# Designing an antibody Fv against a Sphingomonas XRE regulator

The target is a DNA-binding XRE family transcriptional regulator from an unclassified Sphingomonas.

Target sequence: MILIVRGATGNIAVDATAMDVRQRLGQNIRRLRRARGLAQEKFALQFGIDRTYVSGIERGARNPTVTIVQRFADALEVPIAELFAEHE

Starting Fv, numbered sequentially along each chain: VH: EVQLVESGGGLVQPGGSLRLSCAASGFTLSDFAMSWVRQAPGKGLEWVSVIYNSGSINYADSVKGRFTISRHNSKNTLYLQMNSLRAEDTAVYYCARSYEGKTVWGQGTTVTVSS VL: DIVMTQSPSFLSASVGDRVTITCRASQGVVSFYLAWYQQKPGKAPKLLIYAASKLASGVPSRFSGSGSGTEFTLTISSLQPEDFATYYCQQRNLRSPWTFGQGTKLEIK

Computed backbone of the complex, before any changes:
Amino acid sequence: MILIVRGATGNIAVDATAMDVRQRLGQNIRRLRRARGLAQEKFALQFGIDRTYVSGIERGARNPTVTIVQRFADALEVPIAELFAEHE
Amino acid sequence: EVQLVESGGGLVQPGGSLRLSCAASGFTLSDFAMSWVRQAPGKGLEWVSVIYNSGSINYADSVKGRFTISRHNSKNTLYLQMNSLRAEDTAVYYCARSYEGKTVWGQGTTVTVSS
Amino acid sequence: DIVMTQSPSFLSASVGDRVTITCRASQGVVSFYLAWYQQKPGKAPKLLIYAASKLASGVPSRFSGSGSGTEFTLTISSLQPEDFATYYCQQRNLRSPWTFGQGTKLEIK
């Protein structure tokens, strides 16, 4: 169960059940935002950031800086660690 | 159990200083937005300051330059340093944690500024 | 600063009445950052409604919140004796000063 991971530097062997950290971040942000009733557009306005950038982060298509991740935690009113938590 | 306990209130003369403490238990204080809110006798609630989990800080204009919010993460304690105190700073001071439907308040500590 | 203005400032009503308190913001407020608190004499405030419309844990279902943008309401569908208190709205827009409404004192006839 070894796969070549897209977007990784060079070819590496990874467990196919592992979730990309960008995908985990994006899924958690979307879940927390939706639970709070925050539409992407209004949420983006709180950051002064383009809605398509927020959408890209939520899809795991963007690699935001740590400082941007901290601003998400502030806006969602959660510990930063919750943005990387596993959920079942 | 999540709790916040304020202390350090008392009687102080105008121009004096006082430091309030807010001891947190049942959660890690630095993970959340923490704020100070005051209430003068017979008056409504007035927000004083906030420190976000990122460390970003904001103050009400009425206290800016005189009050300093801070936290000591290993002691799990929030502070409010109050300098150049005035009669209008007389109030019960509450600390609060903002966390969705789980927002909690302390029971308050009383500051009286009087000559 | 976003000024939050509550109306009425004082309200007297009977047990069983439907009560509505309005909070108007001088600028738009994101509903997630809008909360309602209840405060009884000598006690710390208690969260009633968060995110403008969501009921906090342990709060009776007779309390409800609604509104968006610049106008928000707190409704008590059937007033009970224990609802005698002062009620405050608060906005917590990110990285700007947080503000409370001036309060609405609710007395039971």

All structures and binding outcomes here are computed predictions, and none has been measured.

## Charges on the third VL loop

VL Arg95 sits close to a like charge, the target's Arg71. Would you expect VL Arg95Asp to destabilise the complex? No, the complex is predicted to be far more stable. Asp95 forms a salt bridge with Arg71, probably turning repulsion into attraction. This candidate becomes the reference, the best design so far and the base for further edits.

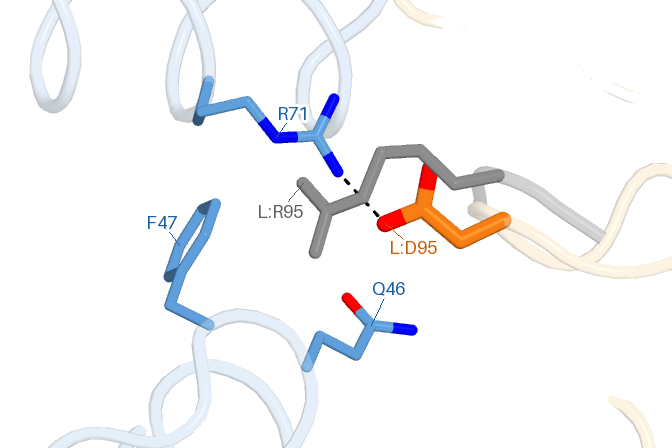
VL Arg95Asp near Gln46, Phe47 and Arg71, with the old side chain gray, the new one orange and target residues blue. Dashes in these pictures mark polar contacts in a single prediction; a bond that most other predictions lack is treated as absent in the text.

VL Arg92 makes a salt bridge with the target's Glu77. Does VL Arg92Val undermine what the reference does well? Yes, predicted binding suffers badly, and no reliable pose emerges. Valine is short and uncharged, so the missing bridge is the likely cause.

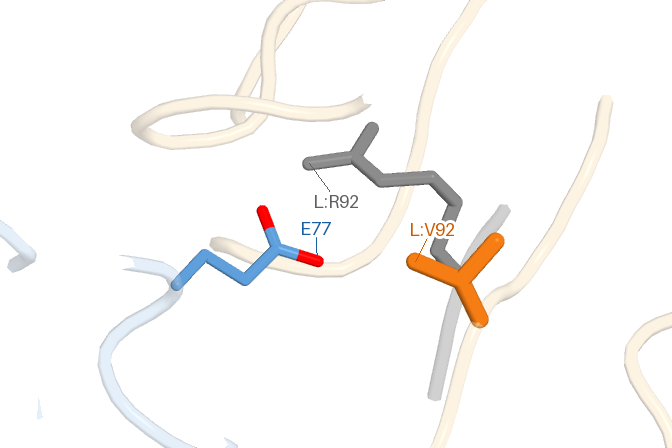
VL Arg92Val beside the target's Glu77.

## The loops around Asp74 to Pro79

VH Asp31 rests on the target's Pro79, and VL Phe32 on its Arg36, Leu76 and Glu77. Is binding impaired by VH Asp31Met with VL Phe32Arg? Yes, severely, in a prediction that cannot place the Fv with confidence. A positive charge beside Arg36 may be unwelcome, though either edit could be responsible.

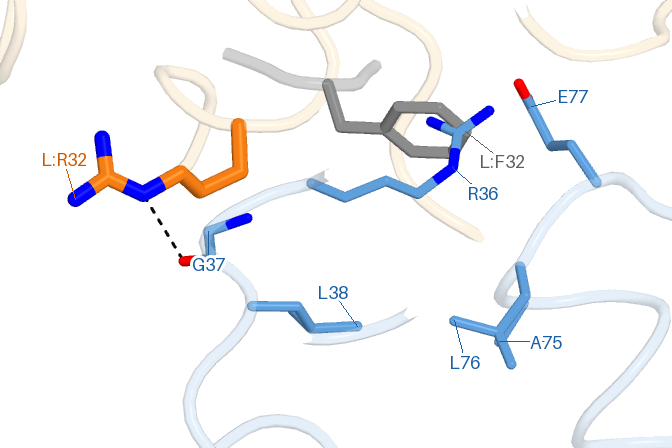
VL Phe32Arg near the target's Arg36, Leu76 and Glu77.

VH Ser56 grazes the target's Arg71, while VH Tyr99 lies against its Val78 and Pro79. How do VH Ser56Glu and Tyr99Thr affect the bound state? It is predicted to be greatly destabilised, and its geometry is uncertain. Threonine may be too small to cover that nonpolar patch, but its effect is not isolated.

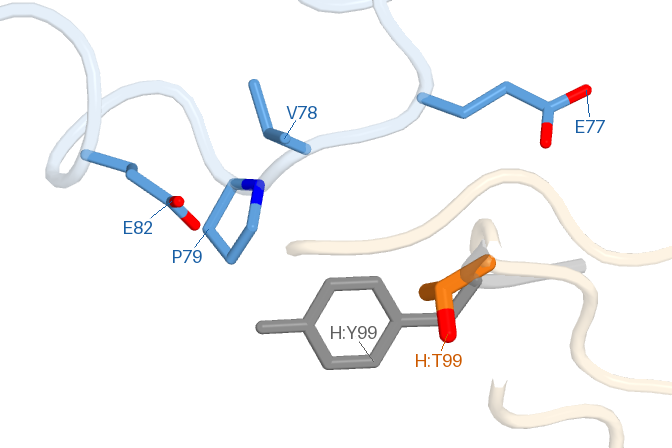
VH Tyr99Thr, laid onto the reference pose, near Val78, Pro79 and Glu82.

VL Tyr33 hydrogen-bonds to the backbone of the target's Ala75. Is VL Tyr33Leu beneficial, detrimental or neutral when joined by VH Asp31Trp at the Pro79 contact and VL Phe32Tyr at the Arg36 contact? Strongly detrimental, the prediction says, with no dependable pose. Leucine's side chain cannot make that hydrogen bond, and the larger neighbours might also crowd the interface.

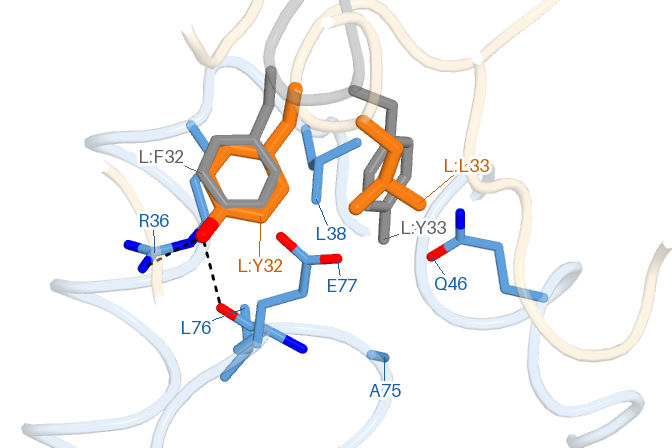
VL Phe32Tyr and Tyr33Leu near the target's Arg36, Ala75 and Glu77.

VH Ser54 touches the target's Gln70 and hydrogen-bonds to Asp74. VL Val30 meets its Leu38 and Lys42, and VL Leu94 its Gln46, Asp74 and Ala75. Suppose VH Ser54Gln, VL Val30Glu and VL Leu94Ser are introduced: what happens to binding? It would probably weaken sharply, and no convincing arrangement appears. Losing nonpolar packing while lengthening a hydrogen-bonding side chain offers several possible causes.

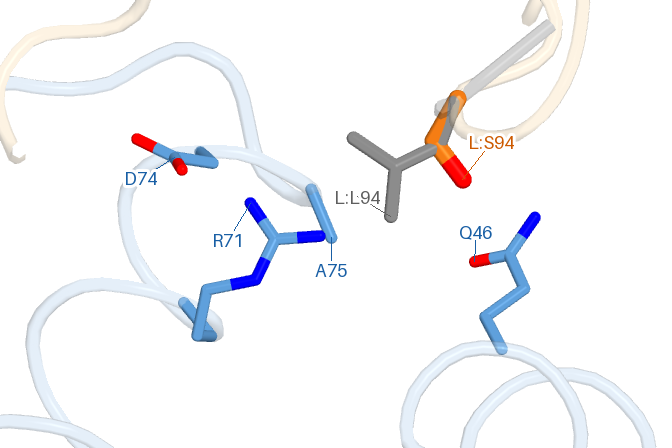
VL Leu94Ser, laid onto the reference pose, near Gln46, Asp74 and Ala75.

Would you expect VH Ser56Lys near the target's Arg71, VH Tyr99Asp at its Val78 and Pro79, and VL Phe32Lys at its Arg36 to destabilise the complex? Yes, it is likely much less stable, and its pose is unresolved. Charges replace aromatic packing, and both lysines could face arginines, so the blame cannot be assigned.

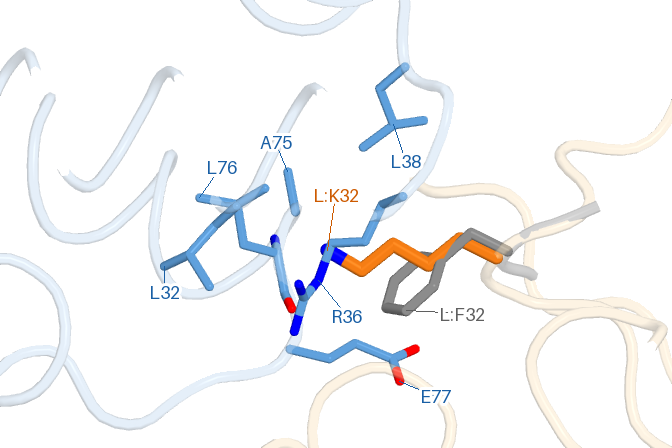
VL Phe32Lys, laid onto the reference pose, near the target's Leu32, Arg36 and Leu76.

The next candidate combines VH Ser56Leu at the edge of the target's Arg71, VL Phe32Leu against Arg36, Leu76 and Glu77, and VL Asp95Tyr at the Arg71 salt bridge. Does it undermine the reference's strengths? Yes, predicted binding is weaker. VH Leu56 finds no lasting contact, and VL Leu32 retains only Arg36. VL Tyr95 packs against and hydrogen-bonds to Asp74, which apparently does not repay the lost bridge and packing.

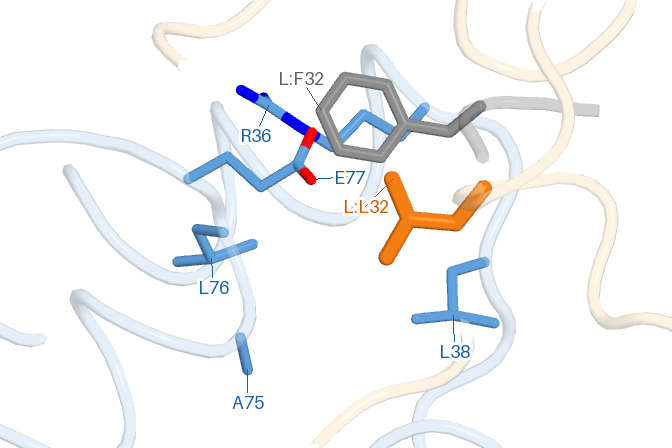
VL Phe32Leu near the target's Arg36, Leu76 and Glu77.

Is binding impaired by VH Asp31Trp, where the Fv touches the target's Pro79, together with VH Ser54Asn, where it hydrogen-bonds to Asp74? Yes, the expected loss is large, and the model settles on no trustworthy pose. Both replacements are bulkier, so space may be limited at either site.

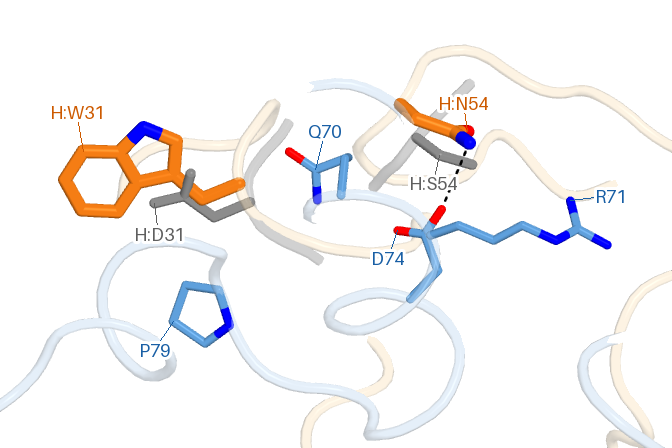
VH Ser54Asn and Asp31Trp near Gln70, Asp74 and Pro79.

How do VH Asp31Gly, at the target's Pro79, and VL Phe32Leu, at its Arg36, Leu76 and Glu77, affect the bound state? The model has it destabilised. VH Gly31 only skims Val78 and Pro79, while VL Leu32 reaches Arg36 and Leu38 but gives up Leu76 and Glu77. Thinner packing is a plausible explanation.

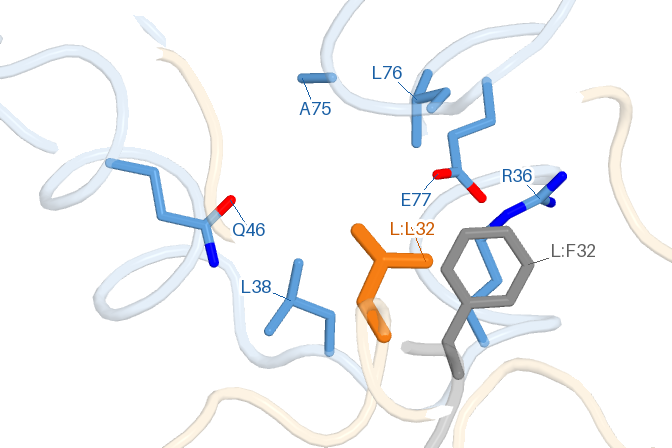
VL Phe32Leu near the target's Arg36, Leu38 and Leu76.

## The third loops and their neighbours

VL Leu94 nestles against the target's Gln46, Asp74 and Ala75. Is VL Leu94Asp beneficial, detrimental or neutral? It is predicted to be very detrimental, leaving the binding mode unclear. Aspartate probably sacrifices nonpolar packing while bringing a negative charge close to Asp74.

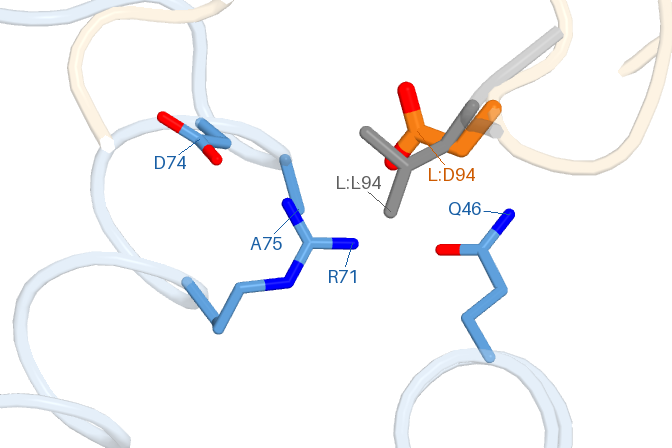
VL Leu94Asp, laid onto the reference pose, near Gln46, Asp74 and Ala75.

Neither VH Ser98 nor VL Asn93 touches the target consistently. Suppose they become VH Ser98Phe and VL Asn93Thr: what happens to binding? It would likely improve, and this candidate becomes the reference. VH Phe98 still has no stable contact and VL Thr93 merely brushes the target's Lys42, so direct contacts do not explain the gain.

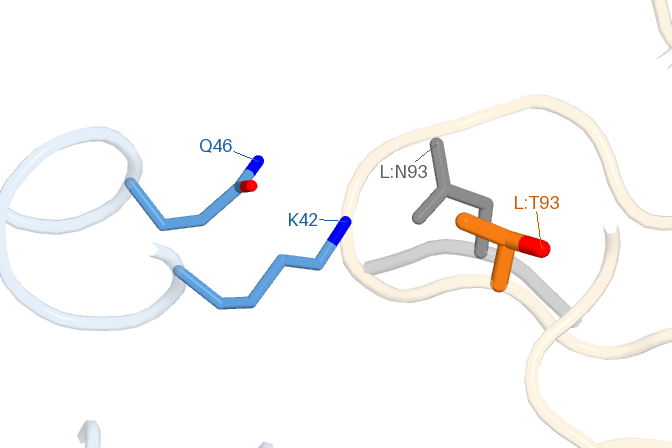
VL Asn93Thr near the target's Lys42 and Gln46.

In this reference, VH Tyr99 covers the target's Val78 and Pro79 and hydrogen-bonds to Glu82. VH Glu100 pairs with its Arg36, and VL Asp95 engages its Arg71 and Gln46. Would you expect VH Tyr99Gln, VH Glu100Ser and VL Asp95Ile to destabilise the complex? Yes, it is likely destabilised. VH Gln99 and VL Ile95 make only glancing contacts. VH Ser100 gains a backbone hydrogen bond to Glu77, seemingly too little to offset the lost ring and salt bridges.

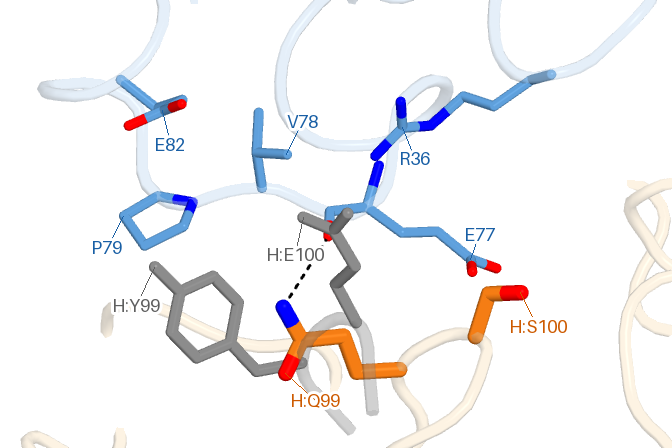
VH Tyr99Gln and Glu100Ser near Arg36, Glu77, Val78 and Glu82.

VH Phe32 leans on the target's Pro79, VH Phe98 has no persistent contact, and VH Glu100 bridges to the target's Arg36. Do VH Phe32Leu, Phe98Thr and Glu100Arg undermine the reference? No, they build on it with a large predicted gain, and this becomes the new reference.

VH Leu32 now touches both Val78 and Pro79, and VH Thr98 meets Glu77. VH Arg100 forms a salt bridge with Glu82, packs against Val78 and makes a backbone-to-backbone hydrogen bond with Glu77, which the backbone of VH Gly101 also engages. This closer fit seems to outweigh having Arg100 near the target's positive Arg36, although no edit can take sole credit.

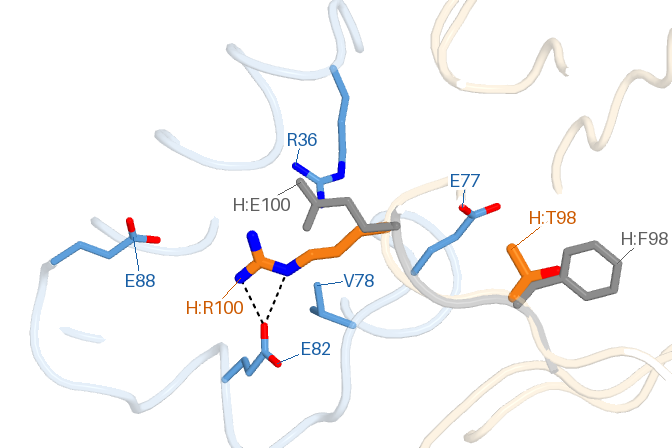
VH Glu100Arg and Phe98Thr near Arg36, Glu77, Val78 and Glu82.

VL Phe32 now contacts the target's Arg36 and Glu77. VL Tyr33 lies against its Leu38 and Glu77 and bonds to the Ala75 backbone, while VL Leu94 touches Gln46, Asp74 and Ala75. Is binding impaired by VL Phe32Ile, Tyr33Asp and Leu94Val? Yes, heavily in the prediction, which yields no credible pose. All three side chains shrink, and VL Asp33 could repel Glu77.

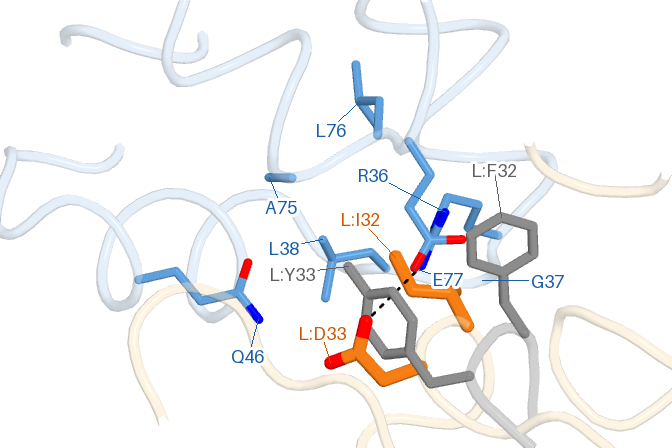
VL Phe32Ile and Tyr33Asp near the target's Arg36, Leu38, Ala75 and Glu77.

## The whole interface

The best design carries VH Phe32Leu, Ser98Thr and Glu100Arg with VL Asn93Thr and Arg95Asp. It is predicted to bind far better than the start, through a confidently modelled interface.

Its sequence: VH: EVQLVESGGGLVQPGGSLRLSCAASGFTLSDLAMSWVRQAPGKGLEWVSVIYNSGSINYADSVKGRFTISRHNSKNTLYLQMNSLRAEDTAVYYCARTYRGKTVWGQGTTVTVSS VL: DIVMTQSPSFLSASVGDRVTITCRASQGVVSFYLAWYQQKPGKAPKLLIYAASKLASGVPSRFSGSGSGTEFTLTISSLQPEDFATYYCQQRTLDSPWTFGQGTKLEIK

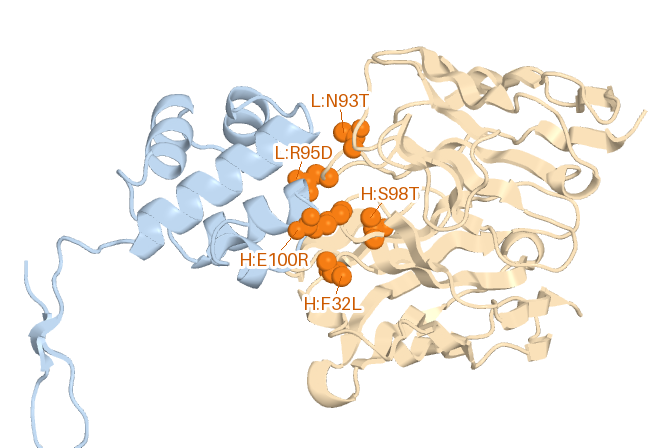
The final complex, with the target pale blue, the binder pale orange and side chains that differ from the start as orange spheres.

The predictions favor matched charges: aspartate at VL 95 for the target's Arg71, and arginine at VL 92 for its Glu77. Single edits support both. They also favor arginine at VH 100 reaching Glu82, as part of a combination with VH Leu32 and Thr98.

Around these charges, the target appears to want substantial packing: VL Leu94 against Gln46, Asp74 and Ala75, aromatic rings at VL 32 and 33 near Arg36, Leu38 and Glu77, and VH Tyr99 over Val78 and Pro79. Small, polar VH Ser54 suits Asp74. The evidence for the rings and the serine is less direct, since they only change alongside other residues.

The predictions argue against a positive charge at VL 95, an acid at VL 94, removing the charge at VL 92, and combinations that trade away the aromatic contacts for smaller or charged side chains.